Client: Which surface does my binder cover? The target is the Bartonella invasion protein IalB: MNKYCSKIIAIGSCVIFASSMASAQMLKNDSSDISSTNEAVNNEISVKKYNDWNVRCVTMNPQNKDNQVPQCEILRIAQMQEADIAVTILTISLTMVPDENGKQQVAMTNIGPLNIYLPEQLEYQIDGKTVLKTPFNTCNQAGCWSQQLLDKETLNALRKGKIAQAKFRMINGQPATVEFTLKGISAALDELGKNAK

The starting binder is: QLSKKQRLFALYLMFRTMFFQFLFAAEKGEDDDGFDDFADFLDELFEEFFDAAGDDDDFDDIRAEMRQLREDFEEEYRELQR

A model of the two together, with the target as the first chain:
């Protein structure tokens, strides 16, 4: 976690968000400090484990009961041993997001290492059968990102399958295969959907 | 291949993902020098999204969520600086 966040994010383009509000508009942005001063904000975070699948939820500003809408994600981090050091090679995040029509759907984000051979794409096989083949959208300091909404067929395969393999290729030509059990993911997906709406 | 909506949706998902990684690291007590890097990256994603989306009504719900998450990040980030 810390290694790719601390190293990659250091390449900062200064984001001039207030450029259209430069001199006079800066005054309005300080009003948020006043509301922060009036409230002690402690986010409430919960983690539920379903075998190797973690559902973590955050309730922002839990002291304000009118705004207690938890935001949840299923997180899986795959690591490999390299010289007694665990190296993260794939981060998988599933979350509920609205689609184009406002209907809640499951979105999957994969974060892989840098130096992926992008044209081969990311492939998911479940019990030896390809269920998803999707491009990496972009690479930045956090890694190479692949993001999409999951259709019902793919979700069903995740719920009923036993073993998943995420496959991609490194720029040096070596294949990468991340294998993990799907035991518990159906319960995690149920928990994820319970908090959406 | 990617439409404007797909590109903006990808930025939104990246923002959410980085926000969750920050909260998880902070909750575990993995406080290190990387939290400034989170803030810079989240600001970049936020600015790119809002610049491209403008006032397009199709993104009203996403804009509202991103603003709320940004406020929540800034409050948590300030608490960690104490």
């Amino acid at each position: 976690m810390n290694k790719y966040c601390s190293k990659i994010i250091a390449i900062g383009s200064c984001v001039i968000f207030a450029s259209s509000m430069a001199s006079a508009q800066m005054l309005k942005n300080d009003s948020s400090d006043i509301s922060s001063t009036n409230e002690a904000v402690n986010n409430e975070i919960s983690v539920k484990k379903y075998n190797d699948w973690n559902v973590r939820c955050v309730t922002m500003n839990p002291q304000n009961k009118d705004n207690q809408v938890p935001q949840c994600e299923i997180l899986r981090i795959a690591q490999m041993q390299e010289a007694d050091i665990a190296v993260t090679i794939l981060t998988i995040s599933l979350t509920m997001v609205p689609d184009e029509n406002g209907k809640q759907q499951v979105a999957m984000t994969n974060i892989g290492p840098l130096n992926i051979y992008l044209p081969e794409q990311l492939e998911y096989q479940i019990d030896g059968k390809t269920v998803l083949k999707t491009p990496f959208n972009t690479c930045n300091q956090a890694g190479c990102w692949s993001q999409q909404l999951l259709d019902k067929e793919t979700l069903n395969a995740l719920r009923k399958g036993k073993i998943a393999q995420a496959k991609f290729r490194m720029i040096n030509g070596q294949p990468a295969t991340v294998e993990f059990t799907l035991k518990g993911i159906s319960a995690a997906l149920d928990e994820l959907g319970k908090n959406a709406k | 291949q990617l439409s404007k909506k797909q590109r903006l949706f990808a930025l939104y998902l990246m923002f959410r993902t980085m926000f969750f990684q920050f909260l998880f690291a902070a909750e575990k007590g993995e406080d290190d020098d990387g939290f400034d890097d989170f803030a810079d990256f989240l600001d970049e994603l936020f600015e790119e999204f809002f610049d491209a989306a403008g006032d397009d009504d199709d993104f009203d719900d996403i804009r509202a969520e991103m603003r709320q998450l940004r406020e929540d990040f800034e409050e948590e980030y300030r608490e960690l600086q104490r």

Consultant: It covers mostly strands, including the target's Val58, Gln71, Val97 and Trp145, with binder helix 1 making most of the contacts. All the structures and outcomes here are computed, and none has been checked by experiment.

Client: What does the first round, Gln21Trp in helix 1, do?

Consultant: Predicted binding is essentially unchanged. Glutamine only grazes the target, whereas tryptophan rests against its Leu27, Thr91 and Ile111 and hydrogen-bonds to its Glu73. But the binder shifts, losing contacts with target Gln147 and Val97, which may cancel the gain. The starting design remains the template, the best so far on which each substitution is made.

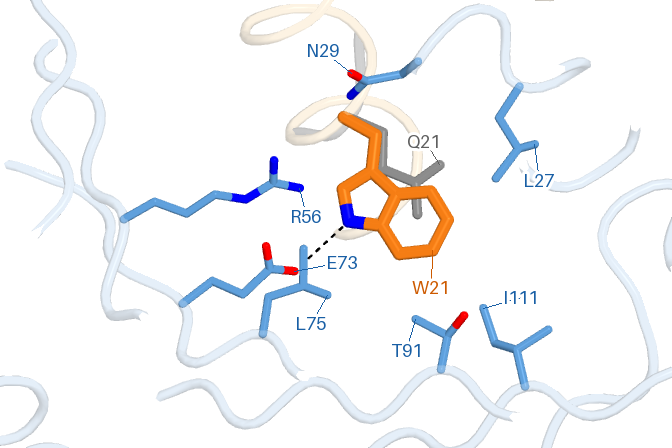
Gln21Trp near target Glu73, Thr91 and Ile111, with the old side chain gray, the new one orange and target residues blue. Throughout, dashed lines are the polar contacts of just the one model drawn; some don't hold up in repeat predictions, and the text doesn't count them.

Client: And Phe24Leu, further along that helix?

Consultant: It scores level with the template in the model and is not kept. Leucine lies against target Arg56 as phenylalanine does, so that contact appears not to need a ring.

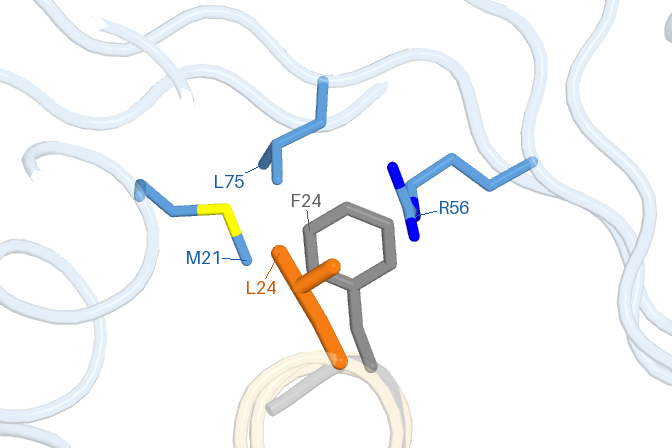
Phe24Leu with target Met21, Arg56 and Leu75.

Client: What about Phe20Ser, also in helix 1?

Consultant: Predicted affinity decreases, so we discard it. The phenylalanine spreads across the target's Gln71, Cys72 and Glu73, and with serine the model finds no reliable placement for the binder. A small polar side chain probably cannot cover that stretch of strand.

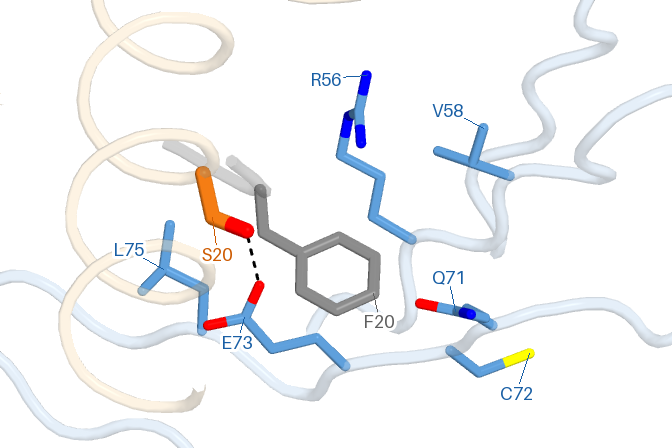
Phe20Ser with target Gln71, Cys72 and Glu73.

Client: And its neighbour, with Phe19Trp?

Consultant: The modelled interaction is about as strong as before, and the template stays. Either ring leans on target Met60, so the extra bulk seems tolerated without adding anything.

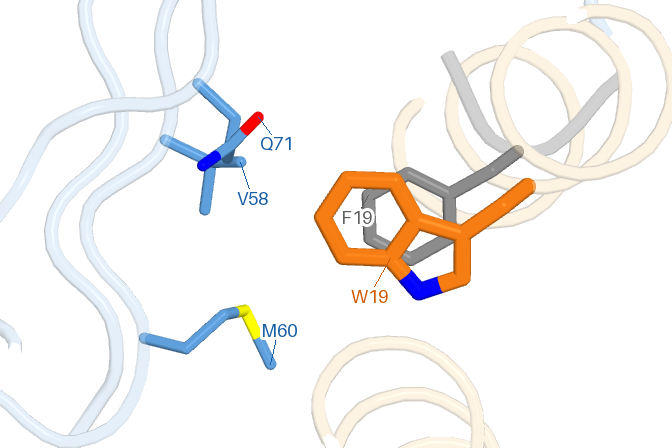
Phe19Trp with target Val58, Met60 and Gln71.

Client: How does Leu13Trp fare, earlier in helix 1?

Consultant: It is less likely to bind, by the model, and is dropped. Leucine sits against target Ala107 and Gln147. With tryptophan the binder docks differently, putting the ring by target Gln71, Cys72, Glu73 and Thr95. That suggests it is too bulky for leucine's place.

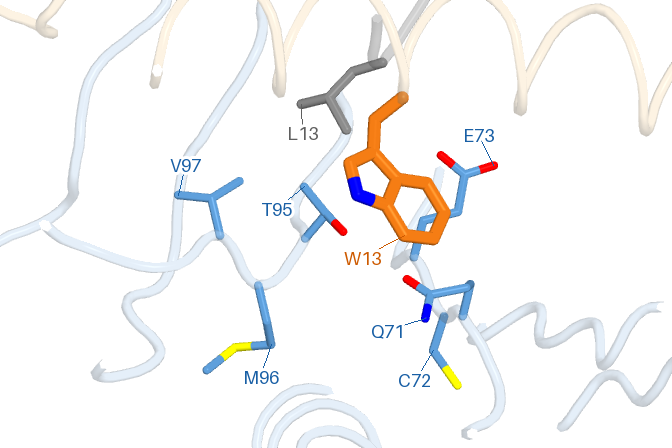
Leu13Trp with target Gln71, Cys72, Glu73 and Thr95.

Client: What happens with Asp43Thr, in helix 2?

Consultant: Predicted binding is improved, and this becomes the template. Neither residue keeps a contact with the target. The binder shifts, even losing Ala10's backbone hydrogen bond to target Gln147 and Tyr12's contact with target Val97. Removing a charge from this acidic helix might matter, but the contacts don't explain the gain.

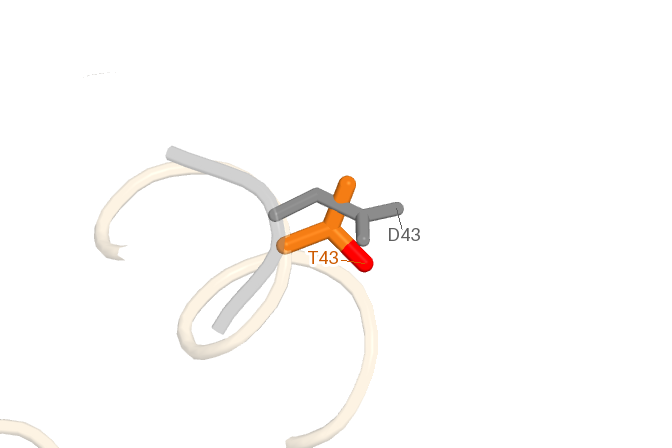
Asp43Thr, with no target residue near enough to draw.

Client: Suppose helix 1 takes Ala10Asn, Met18Phe and Gln21Asp together?

Consultant: Predicted affinity hardly moves, so none is carried forward. Position 10 regains its backbone hydrogen bond to target Gln147, Phe18 covers target Ala142 and Trp145 as methionine does, and Asp21 forms a salt bridge with target Arg56. Meanwhile binder Phe41 leaves target Asn140 and Ala142, so gains and losses may balance.

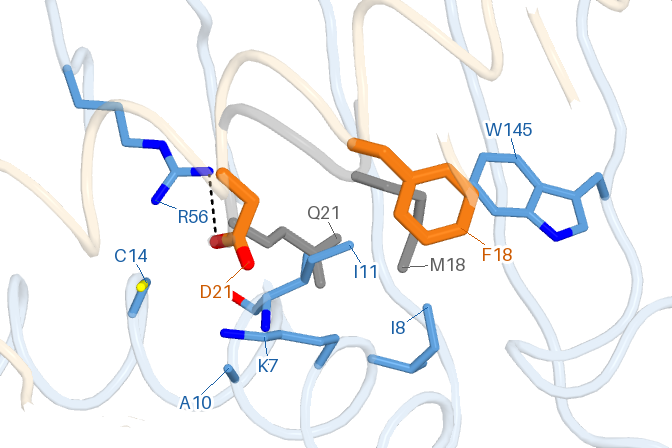
Gln21Asp and Met18Phe with target residues including Arg56 and Trp145.

Client: And Ala10Ile, Leu13Ala and Phe19Ile, in the same helix?

Consultant: That variant scores far below the template in the model and is set aside. No dependable docking emerges. Ala10 and Phe19 only brush the target in the template, while Leu13 fits against its Ala107 and Gln147. Shortening that leucine is a plausible cause, but this round cannot isolate it.

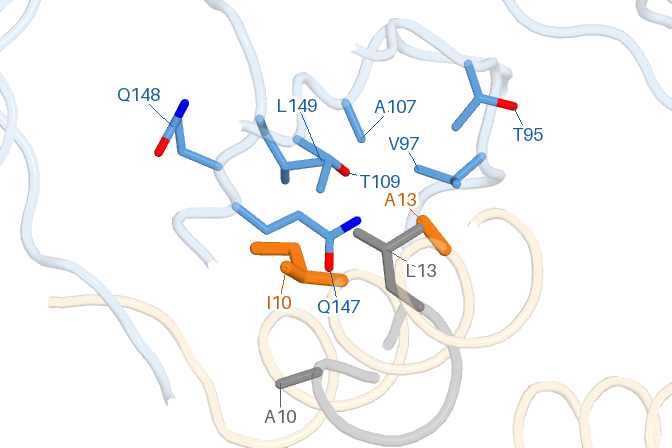
Leu13Ala and Ala10Ile with target Ala107, Gln147 and Leu149.

Client: What about Phe22Ile and Phe24Met in helix 1, with Phe35Arg in helix 2?

Consultant: The modelled interaction gets weaker, and the template stands. The binder adopts another orientation. Position 24 trades the target's Met26, Ile45, Arg56 and Val58 for its Ile34, position 22 newly meets target Ile8, and position 35 still has no lasting contact. Phe22 and Phe35 may support the binder's own fold, though no single substitution can be blamed.

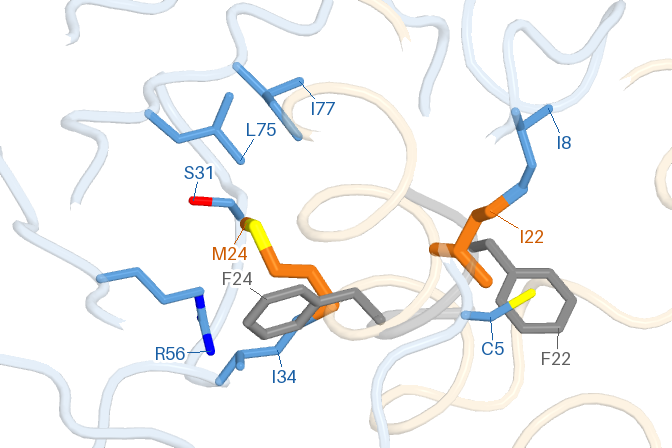
Phe24Met and Phe22Ile with target residues including Ile8, Ile34 and Arg56.

Client: Does Asp58Asn, in the loop before helix 3, change anything?

Consultant: Predicted binding stays about the same, and we keep aspartate. Neither side chain engages the target steadily, so the charge seems unimportant in this template. Binder Leu23 slips off target Met60 at no evident cost.

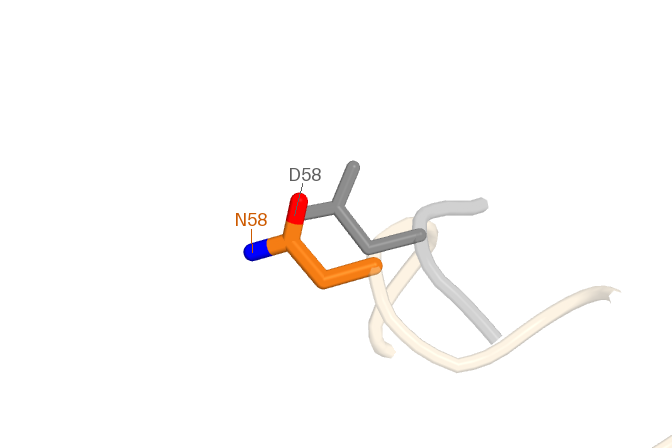
Asp58Asn, with no target residue within drawing range.

Client: How about Met14Ile and Arg16Leu in helix 1, plus Glu30Phe in the following loop?

Consultant: Predicted affinity decreases sharply, so all are rejected. The model cannot place this binder with confidence. In the template, Met14 lies on target Trp145, Arg16 hydrogen-bonds to the backbone of target Met96, and Glu30 hardly reaches the target. Leucine's side chain cannot donate that bond, and branched isoleucine may fit the tryptophan poorly. Either could contribute.

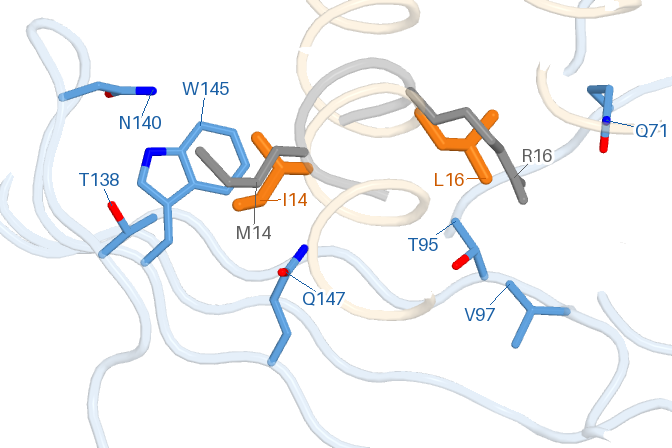
Met14Ile and Arg16Leu with target Gln71, Thr95 and Trp145.

Client: And Ala10Asn and Arg16Lys in helix 1, with Asp61Pro in helix 3?

Consultant: This design is more likely to bind, by the model, and becomes the template. Position 10 again makes the backbone hydrogen bond to target Gln147. Lys16 preserves the bond to target Met96 and also lies along target Thr95. Pro61 meets target Pro98, Glu100 and Gly102, where aspartate has no steady contact. Proline often suits the start of a helix, and losing a negative charge near Glu100 may help, but the credit belongs to the set.

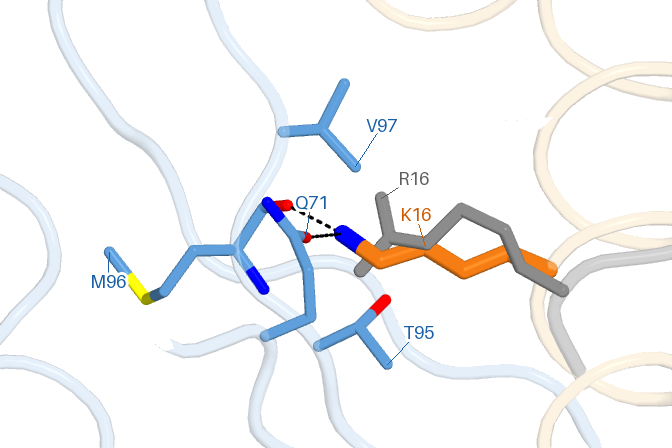
Arg16Lys with target Gln71, Thr95, Met96 and Val97.

Client: What does Gly34Met do, early in helix 2?

Consultant: It leaves predicted binding much as it is and is not adopted. Glycine makes no stable contact, and methionine only skims target Ser20, probably burying too little surface to matter.

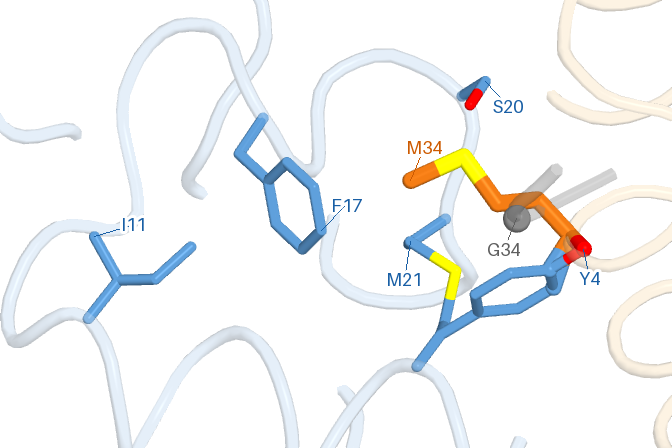
Gly34Met with target Phe17, Ser20 and Met21.

Client: And Met14Val alone, back in helix 1?

Consultant: Predicted binding is reduced, so methionine stays. Valine still touches target Trp145, but the binder shifts, its Leu13 leaving target Val97 and its Glu65 leaving target Pro98. A long, flexible side chain may suit this spot better than one branched near the backbone, which would also fit the earlier variant containing isoleucine.

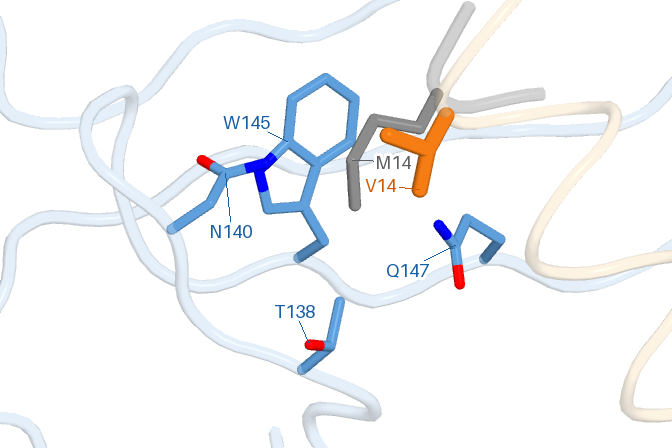
Met14Val with target Thr138, Asn140, Trp145 and Gln147.

Client: What comes of Asp72Phe, in helix 3?

Consultant: The modelled interaction gets stronger, giving a new template. Aspartate touches target Met60, while phenylalanine spans target Asn43, Val58 and Met60, and binder Leu69 joins it on Met60. A ring likely suits this largely hydrophobic patch better than a charge, even though the same Val97 and Pro98 contacts go as with Met14Val.

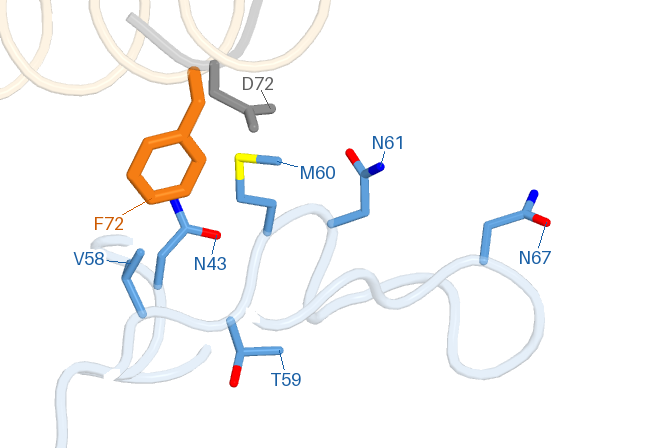
Asp72Phe with target Asn43, Val58 and Met60.

Client: And Phe24Thr, in helix 1?

Consultant: Predicted affinity increases, and the substitution is kept. Phenylalanine presses on target Val47 and Arg56, whereas threonine just grazes Arg56. As the binder shifts, its Asn10 settles against target Gln147, its Asp58 against target Glu100 and its Phe72 against target Ile45, while a few other contacts lapse. The smaller residue may permit better seating in this template, although leucine brings no predicted gain in the starting design.

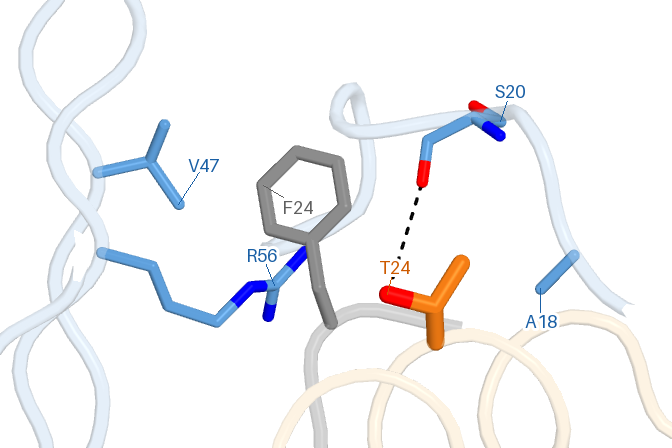
Phe24Thr with target Val47 and Arg56.

Client: Which design comes out best overall?

Consultant: The one carrying Ala10Asn, Arg16Lys, Phe24Thr, Asp43Thr, Asp61Pro and Asp72Phe. It scores far above the start in the model, with a confidently predicted interface. Its sequence is: QLSKKQRLFNLYLMFKTMFFQFLTAAEKGEDDDGFDDFADFLTELFEEFFDAAGDDDDFDPIRAEMRQLREFFEEEYRELQR

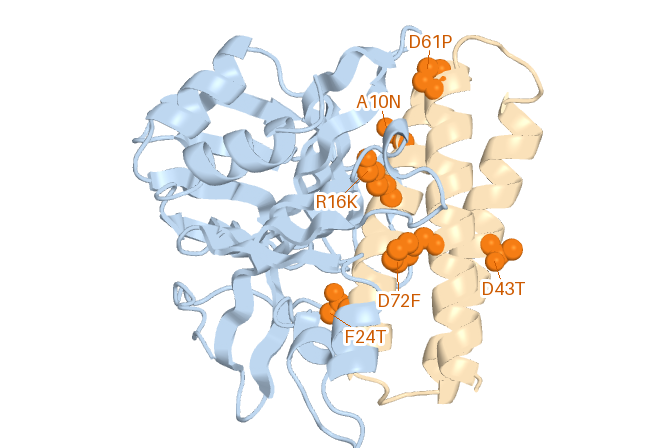
The final complex, with the target pale blue, the binder pale orange and side chains that differ from the start as orange spheres.

Client: So what does this target want from a binder?

Consultant: The predictions favor a largely hydrophobic face on helix 1. Binder Phe20 covers target Arg56 and Gln71 to Glu73, a medium-sized Leu13 fits target Ala107 and Gln147, and Met14, Thr17 and Met18 gather on target Trp145. Binder Phe9 and Tyr12 cover target Val97.

For polar contacts, they favor a long hydrogen-bond donor at binder position 16, reaching target Gln71 and the Met96 backbone, with Asn10 beside target Gln147. On helix 3 they favor an aromatic residue at 72, against target Ile45, Val58 and Met60, and possibly proline at 61, by target Pro98. Threonine is preferred at 24 in this setting and, for unclear reasons, at 43.

They argue against serine at binder position 20, tryptophan at 13 and valine at 14. Alanine at 13 and leucine at 16 are suspect too, though seen only in combinations. Extra bulk at 19, 21 or 34 brings no predicted benefit.